Mutating a minibinder against a Halorussus PemK/MazF family toxin

The target was a type II toxin-antitoxin system PemK/MazF family toxin from Halorussus: MKYDRGDVAFGVDPFGNGKNARPWVIVSDDTHPFYGEQYVALTLTSKTWYDDGVELRDDHWVRGGMPEDSKVVTWGLGSLAHDDLDPDRWQGTLRPTAVDTCVERAVGYMGLDRQHE

The starting design was a minibinder of 79 residues: GREELLRRYRDEAARKYAAARARAARGEVDLPKVVLRFKLSSGGRTSYVALRPPARPGLTAEEVAEDMVRTLREVVDRR

Co-folded model of the target and the binder:
């Protein structure tokens, strides 16, 4: 099984000590040079009181959802190895437009948004 | 602008990976398990990036850095 853009699954946290899995939304697709082996993702948090980040609503999901209210953490971008993701803990798939919103916010945080033309 | 930031990011990634390779040659780290961490700031905002090297660890530091930039470009431009 390969993960596609918008899939949400639990995986090992590359920012942490490697002990706990966190939920991630995949933001890379099959144009990734190592698609199927690695993925680029943003993590989710239940700490919805943060002003930044993208709060997920029911209408953002094509399938599935999170059991708790969640935000996408748009200031933390990580790559995950395929084996760091747990296919048995797949949570669902976000609509493409929801992923686009998250990515645009994250790109702005990194300073990588396109210059206004 | 964007290209300038990507070039700085690539240069830092190449340096960090080359350092990780040197440590691995001394037996101090396991190169396939290395995660490269970056702190990027723009417009008063800070983001954190944690990238794993490519799954094929025989790449040069320059190749790893180019793959990292390509990965970011694909995510940025896909939307």

The site centred on a stretch of the target from W75 to A81, most of it strand. The binder's second strand lay alongside it, with binder Y48 and A50 forming backbone hydrogen bonds to target W75, L77 and S79 while resting against target F15. The binder's next loop reached target Q38, D84 and F34. Its second helix covered the target loop from V27 to F34, along with target V40, V103 and V107, and its first helix met target G111 and L112.

All structures and effects described here were predicted by a structural model and have not been verified by experiment. Each mutant was made from, and compared with, the best design up to that point, called the parent.

Judged against the parent, the L72F mutant's predicted hold on the target was looser. Binder L72, in the second helix, had only grazed target L77 and L112, and with phenylalanine there the model could not place the binder reliably. Light contact need not mean spare room, and the rigid ring may have been too bulky.

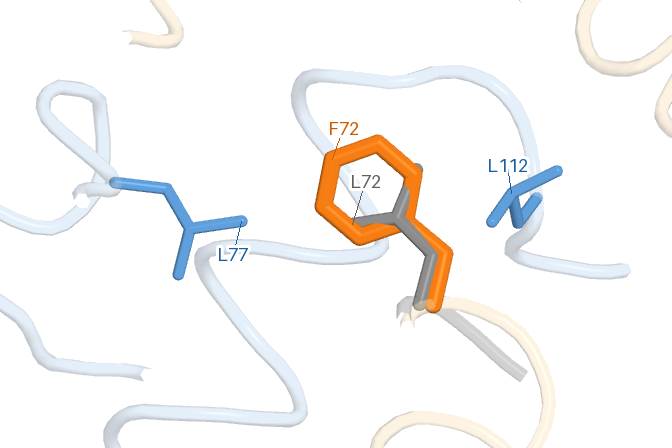
L72F near target L77 and L112, with the old side chain in gray, the new one in orange and the target's residues in blue. Only one of the repeated predictions is pictured each time, with dashes for its possible hydrogen bonds; the description keeps to bonds found in a majority of the models.

In mutant V75I, predicted target binding was about preserved, and the parent was retained. Binder V75, in the second helix, had nestled among target V27, S28, V40 and V103, whereas isoleucine kept only V40. Binder T71 also lost touch with target H32, and binder R78 with the like-charged target R5. Relief of that repulsion may have offset the lost packing.

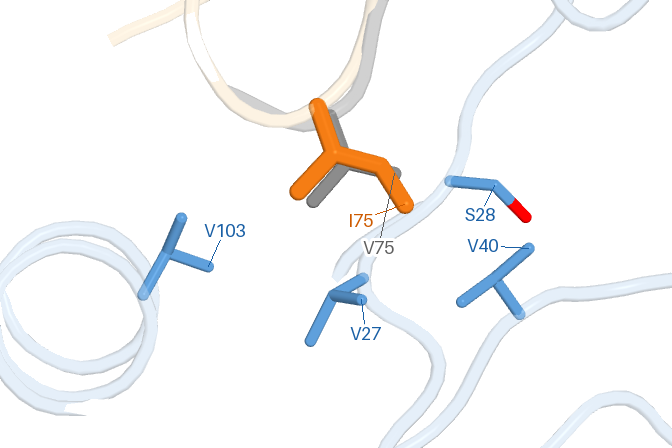
V75I with target V27, S28, V40 and V103.

The R70I form of the binder was predicted to grip the target less tightly. Binder R70, in the second helix, had leaned on target P33, and the mutant yielded no trustworthy complex. Arginine has a long, flexible hydrocarbon stem that can lie against a proline ring, and the shorter, branched isoleucine perhaps lacked that reach.

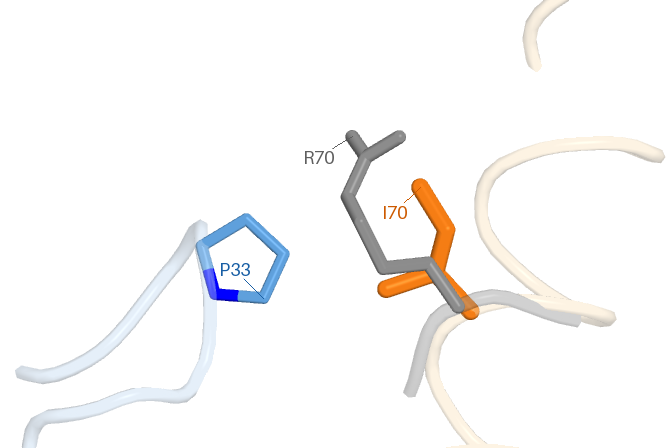
R70I with target P33.

Next came L5R, which tended to leave modelled binding alone and was not carried forward. Binder L5, in the first helix, had touched target G111. Arginine kept that contact, hydrogen-bonded to the G111 backbone and reached target L112. A new hydrogen bond often just replaces one made with water, which could be why the additions brought no clear gain.

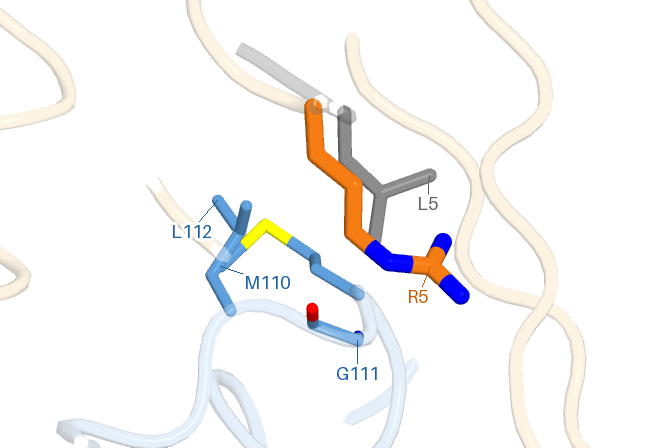
The binder mutation L5R with target M110, G111 and L112.

In this model, Y48R appeared to leave the binder worse at binding the target. Binder Y48, in the second strand, had paired its backbone with target W75 and L77 and set its ring against target F15. No dependable arrangement emerged with arginine. Since arginine can in principle make the same backbone bonds, the loss of aromatic packing was the likelier cause.

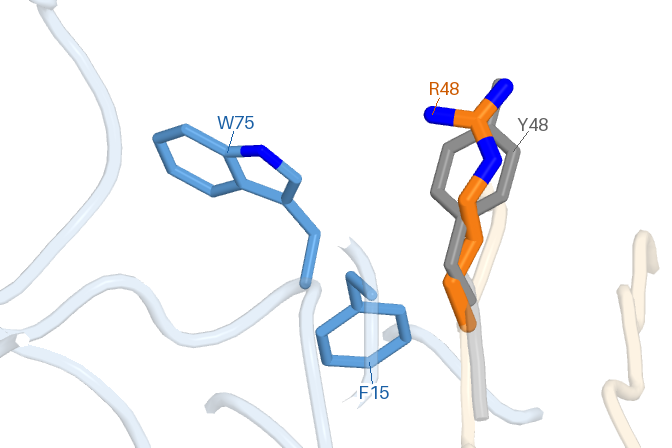
Y48R, laid onto the parent's pose, with target F15 and W75.

Compared with the parent, the A50M mutant had a looser computed hold on the target. Binder A50, also in the second strand, had sat against target F15 while bonding to the backbone of target L77 and S79. The mutant's position on the target was uncertain. Alanine's small methyl group probably let the strands approach closely, where methionine would have crowded them.

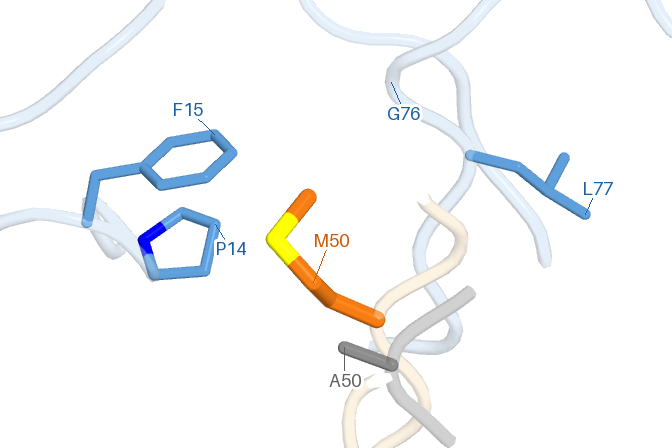
A50M with target P14, F15, G76 and L77.

In mutant R52Y, predicted target binding was diminished. Binder R52, in the loop after the second strand, had stretched along target S79, L80 and A81, with a backbone hydrogen bond to S79 and a salt bridge to target D84. The model found no convincing fit for the mutant. Tyrosine has no positive charge to pair with aspartate, which suggested that the salt bridge mattered, although the change in shape may also have hurt.

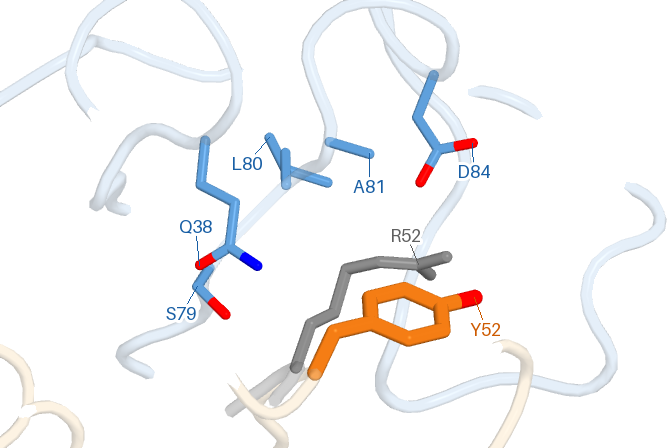
R52Y, laid onto the parent's pose, with target Q38, S79, L80, A81 and D84.

The P53Q form gripped the target less tightly in the model. Binder P53, in the same loop, had made a backbone hydrogen bond to target Q38, and the mutant's contacts could not be assigned with confidence. Glutamine could offer the same backbone carbonyl, so that bond alone did not explain the result. Proline's stiffness may have held the loop in a useful shape.

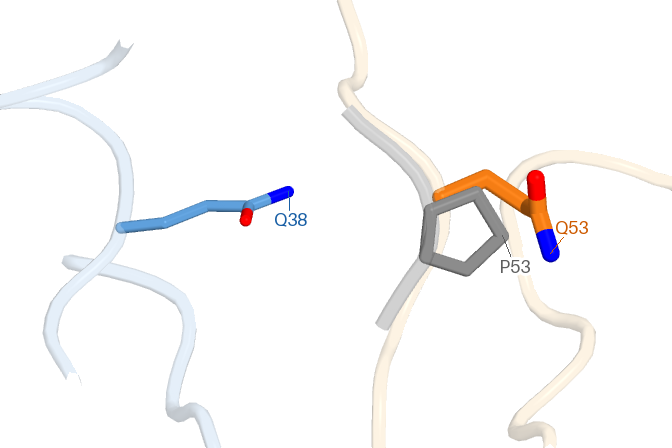
P53Q, laid onto the parent's pose, with target Q38.

Then came L51H, which tended to leave predicted binding as it was, so the parent stayed. Binder L51, in the second strand, had rested on target S79, and histidine added a hydrogen bond to that contact. Nearby, binder Y48 gained packing against target W75, and the backbone of binder R52 now bonded to the S79 backbone and took over the link to target Q38 from binder P53. Binder T71 lost target H32. These exchanges seemed to cancel out.

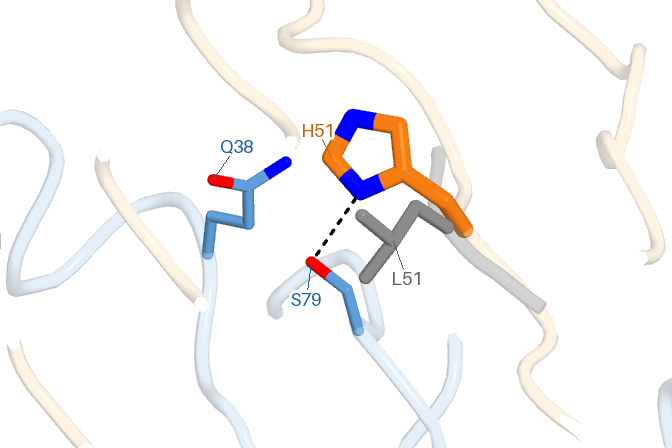
L51H with target Q38 and S79.

In this model, L51E appeared to make the binder worse at binding the target. Where leucine had lain against target S79, glutamate gave no reliable complex. Histidine had been tolerated, so polarity alone was an unlikely cause. More plausibly, a negative charge was costly to bury beside the paired strands.

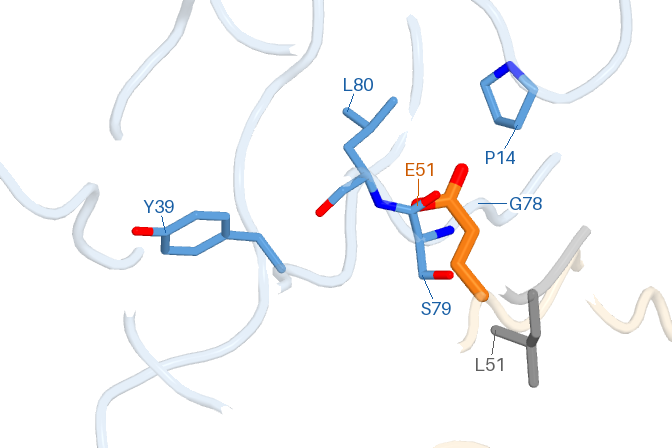
L51E, laid onto the parent's pose, with target P14, Y39, G78, S79 and L80.

Judged against the parent, the P54W mutant's predicted hold was neither firmer nor looser, and it was set aside. Binder P54, in the loop, had touched target F34, while tryptophan spread across target H32, P33 and F34. Binder R2 gained a backbone bond to target H116, but binder P53 lost its bond to target Q38 and binder R70 left target P33. The large ring apparently gained about as much as it displaced.

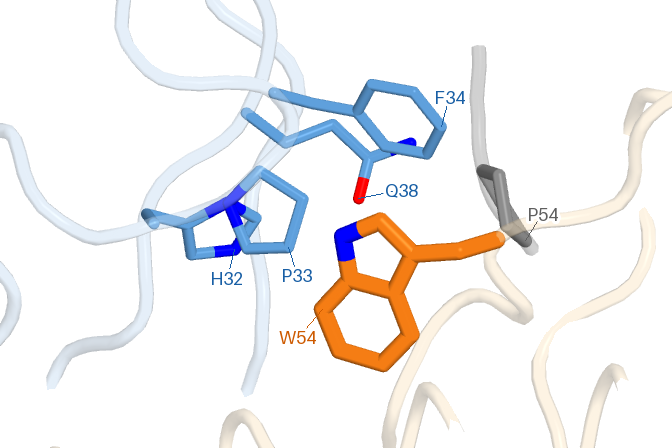
P54W with target H32, P33, F34 and Q38.

In mutant T71V, predicted target binding was enhanced, and this mutant became the parent. Binder T71, in the second helix, had contacted target H32 and V40, whereas valine sat against H32 and P33. Valine is nearly the same shape as threonine but has a methyl in place of the hydroxyl, which probably suited these rings better. Elsewhere, binder R2 gained a hydrogen bond to the backbone of target L112 and a salt bridge to target E117, and binder S47 bonded to the backbone of target W75. These shifts may have contributed, although binder P53 lost its bond to target Q38.

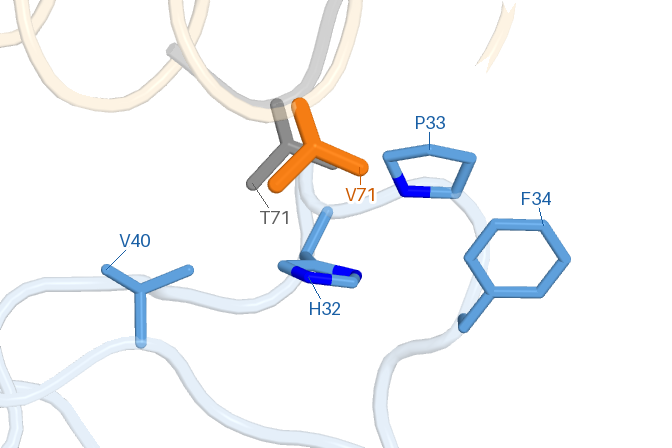
T71V with target H32, P33, F34 and V40.

The P54E form of the new parent was predicted to grip the target far less tightly. Proline had met target F34 from the binder's loop, and with glutamate the model settled on no credible placement. Together with the earlier tolerance of tryptophan, this suggested that the position needed a nonpolar surface to face F34 more than it needed proline itself.

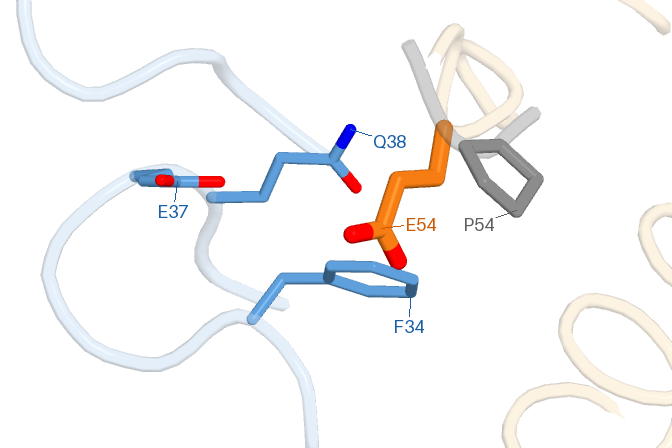
P54E, laid onto the parent's pose, with target F34, E37 and Q38.

L72F, tried again now that V71 was present, tended to worsen modelled binding severely. In this parent, binder L72 fitted against target M110 and L112 from the second helix, and phenylalanine again left the complex poorly defined. Losses in both backgrounds pointed to a hydrophobic space that accepted leucine but was too tight for a ring.

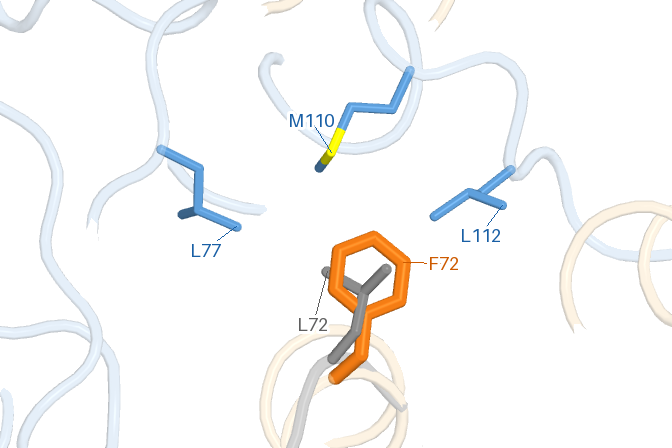
L72F with target L77, M110 and L112.

In this model, E74S appeared to leave the binder better at binding the target, and it joined T71V in the parent. Binder E74, in the second helix, had only brushed target T31, and serine made similarly faint contact with target T31, H32 and P33. Binder R2 lost its salt bridge to target E117, and binder R56 lost a contact with target F34. The contacts did not explain the gain, though removing a charged side chain from the rim of the interface may have helped.

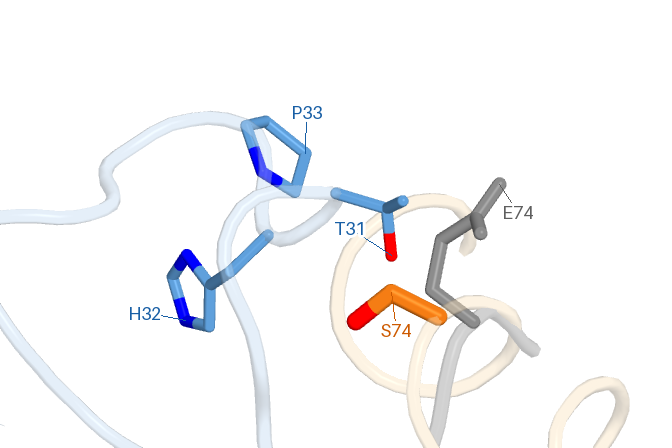
E74S with target T31, H32 and P33.

Against that parent, the L51M mutant's predicted hold on the target was firmer, and the mutation was kept. Binder L51 had touched target G78 and S79 from the second strand. Methionine touched only S79, but binder R52 picked up contact with target L80 and binder R56 returned to target F34. Being unbranched, methionine may have let the adjoining loop settle while keeping the position uncharged, a reading consistent with the tolerated histidine and the unfavorable glutamate.

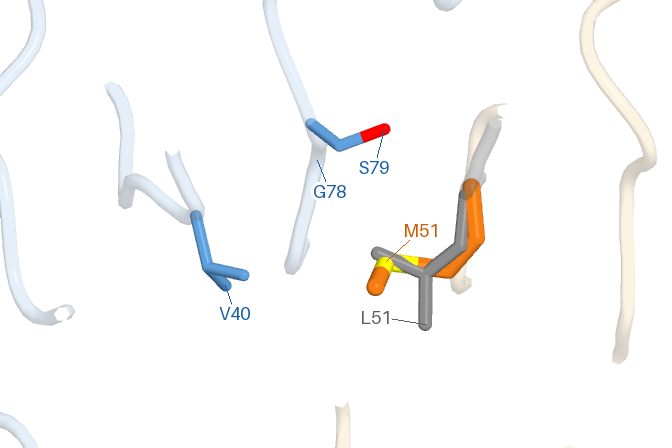
L51M with target V40, G78 and S79.

The best design overall carried L51M, T71V and E74S. It had a confidently modelled interface and was predicted to bind far better than the starting design. Its sequence was: GREELLRRYRDEAARKYAAARARAARGEVDLPKVVLRFKLSSGGRTSYVAMRPPARPGLTAEEVAEDMVRVLRSVVDRR

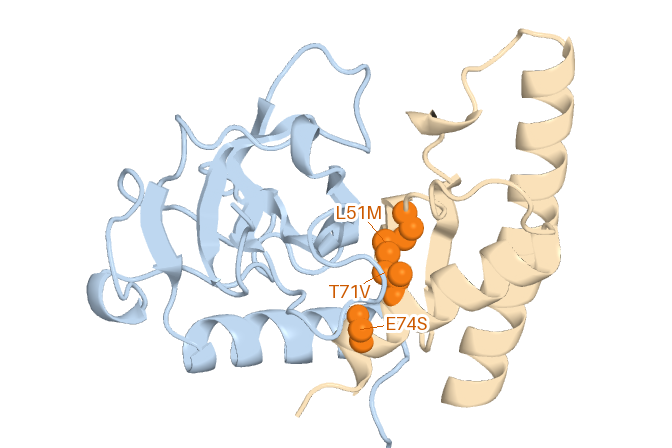
The whole final complex, with the target in pale blue, the binder in pale orange and the side chains changed by L51M, T71V and E74S as orange spheres.

Taken together, the predictions favored a binder that paired a strand with target W75, L77 and S79. Along that binder strand they preferred an aromatic ring at 48 and a small side chain at 50, both against target F15, and a flexible, uncharged methionine at 51. In the binder's loop they favored arginine at 52 to reach target D84, proline at 53, and a nonpolar surface at 54 to face target F34.

On the binder's second helix, the predictions favored the long arginine at 70 and the small, nonpolar valine at 71 against the target loop around P33, leucine at 72 beside target L112, and serine over glutamate at 74. Valine and isoleucine served about equally at 75, against target V40. The changes to avoid were charge at binder positions 48, 51 and 54, extra bulk at 50 and 72, and the loss of R52, P53 or R70. Simply adding contacts did not ensure better predicted binding, and the gains all came from modest changes to uncharged side chains.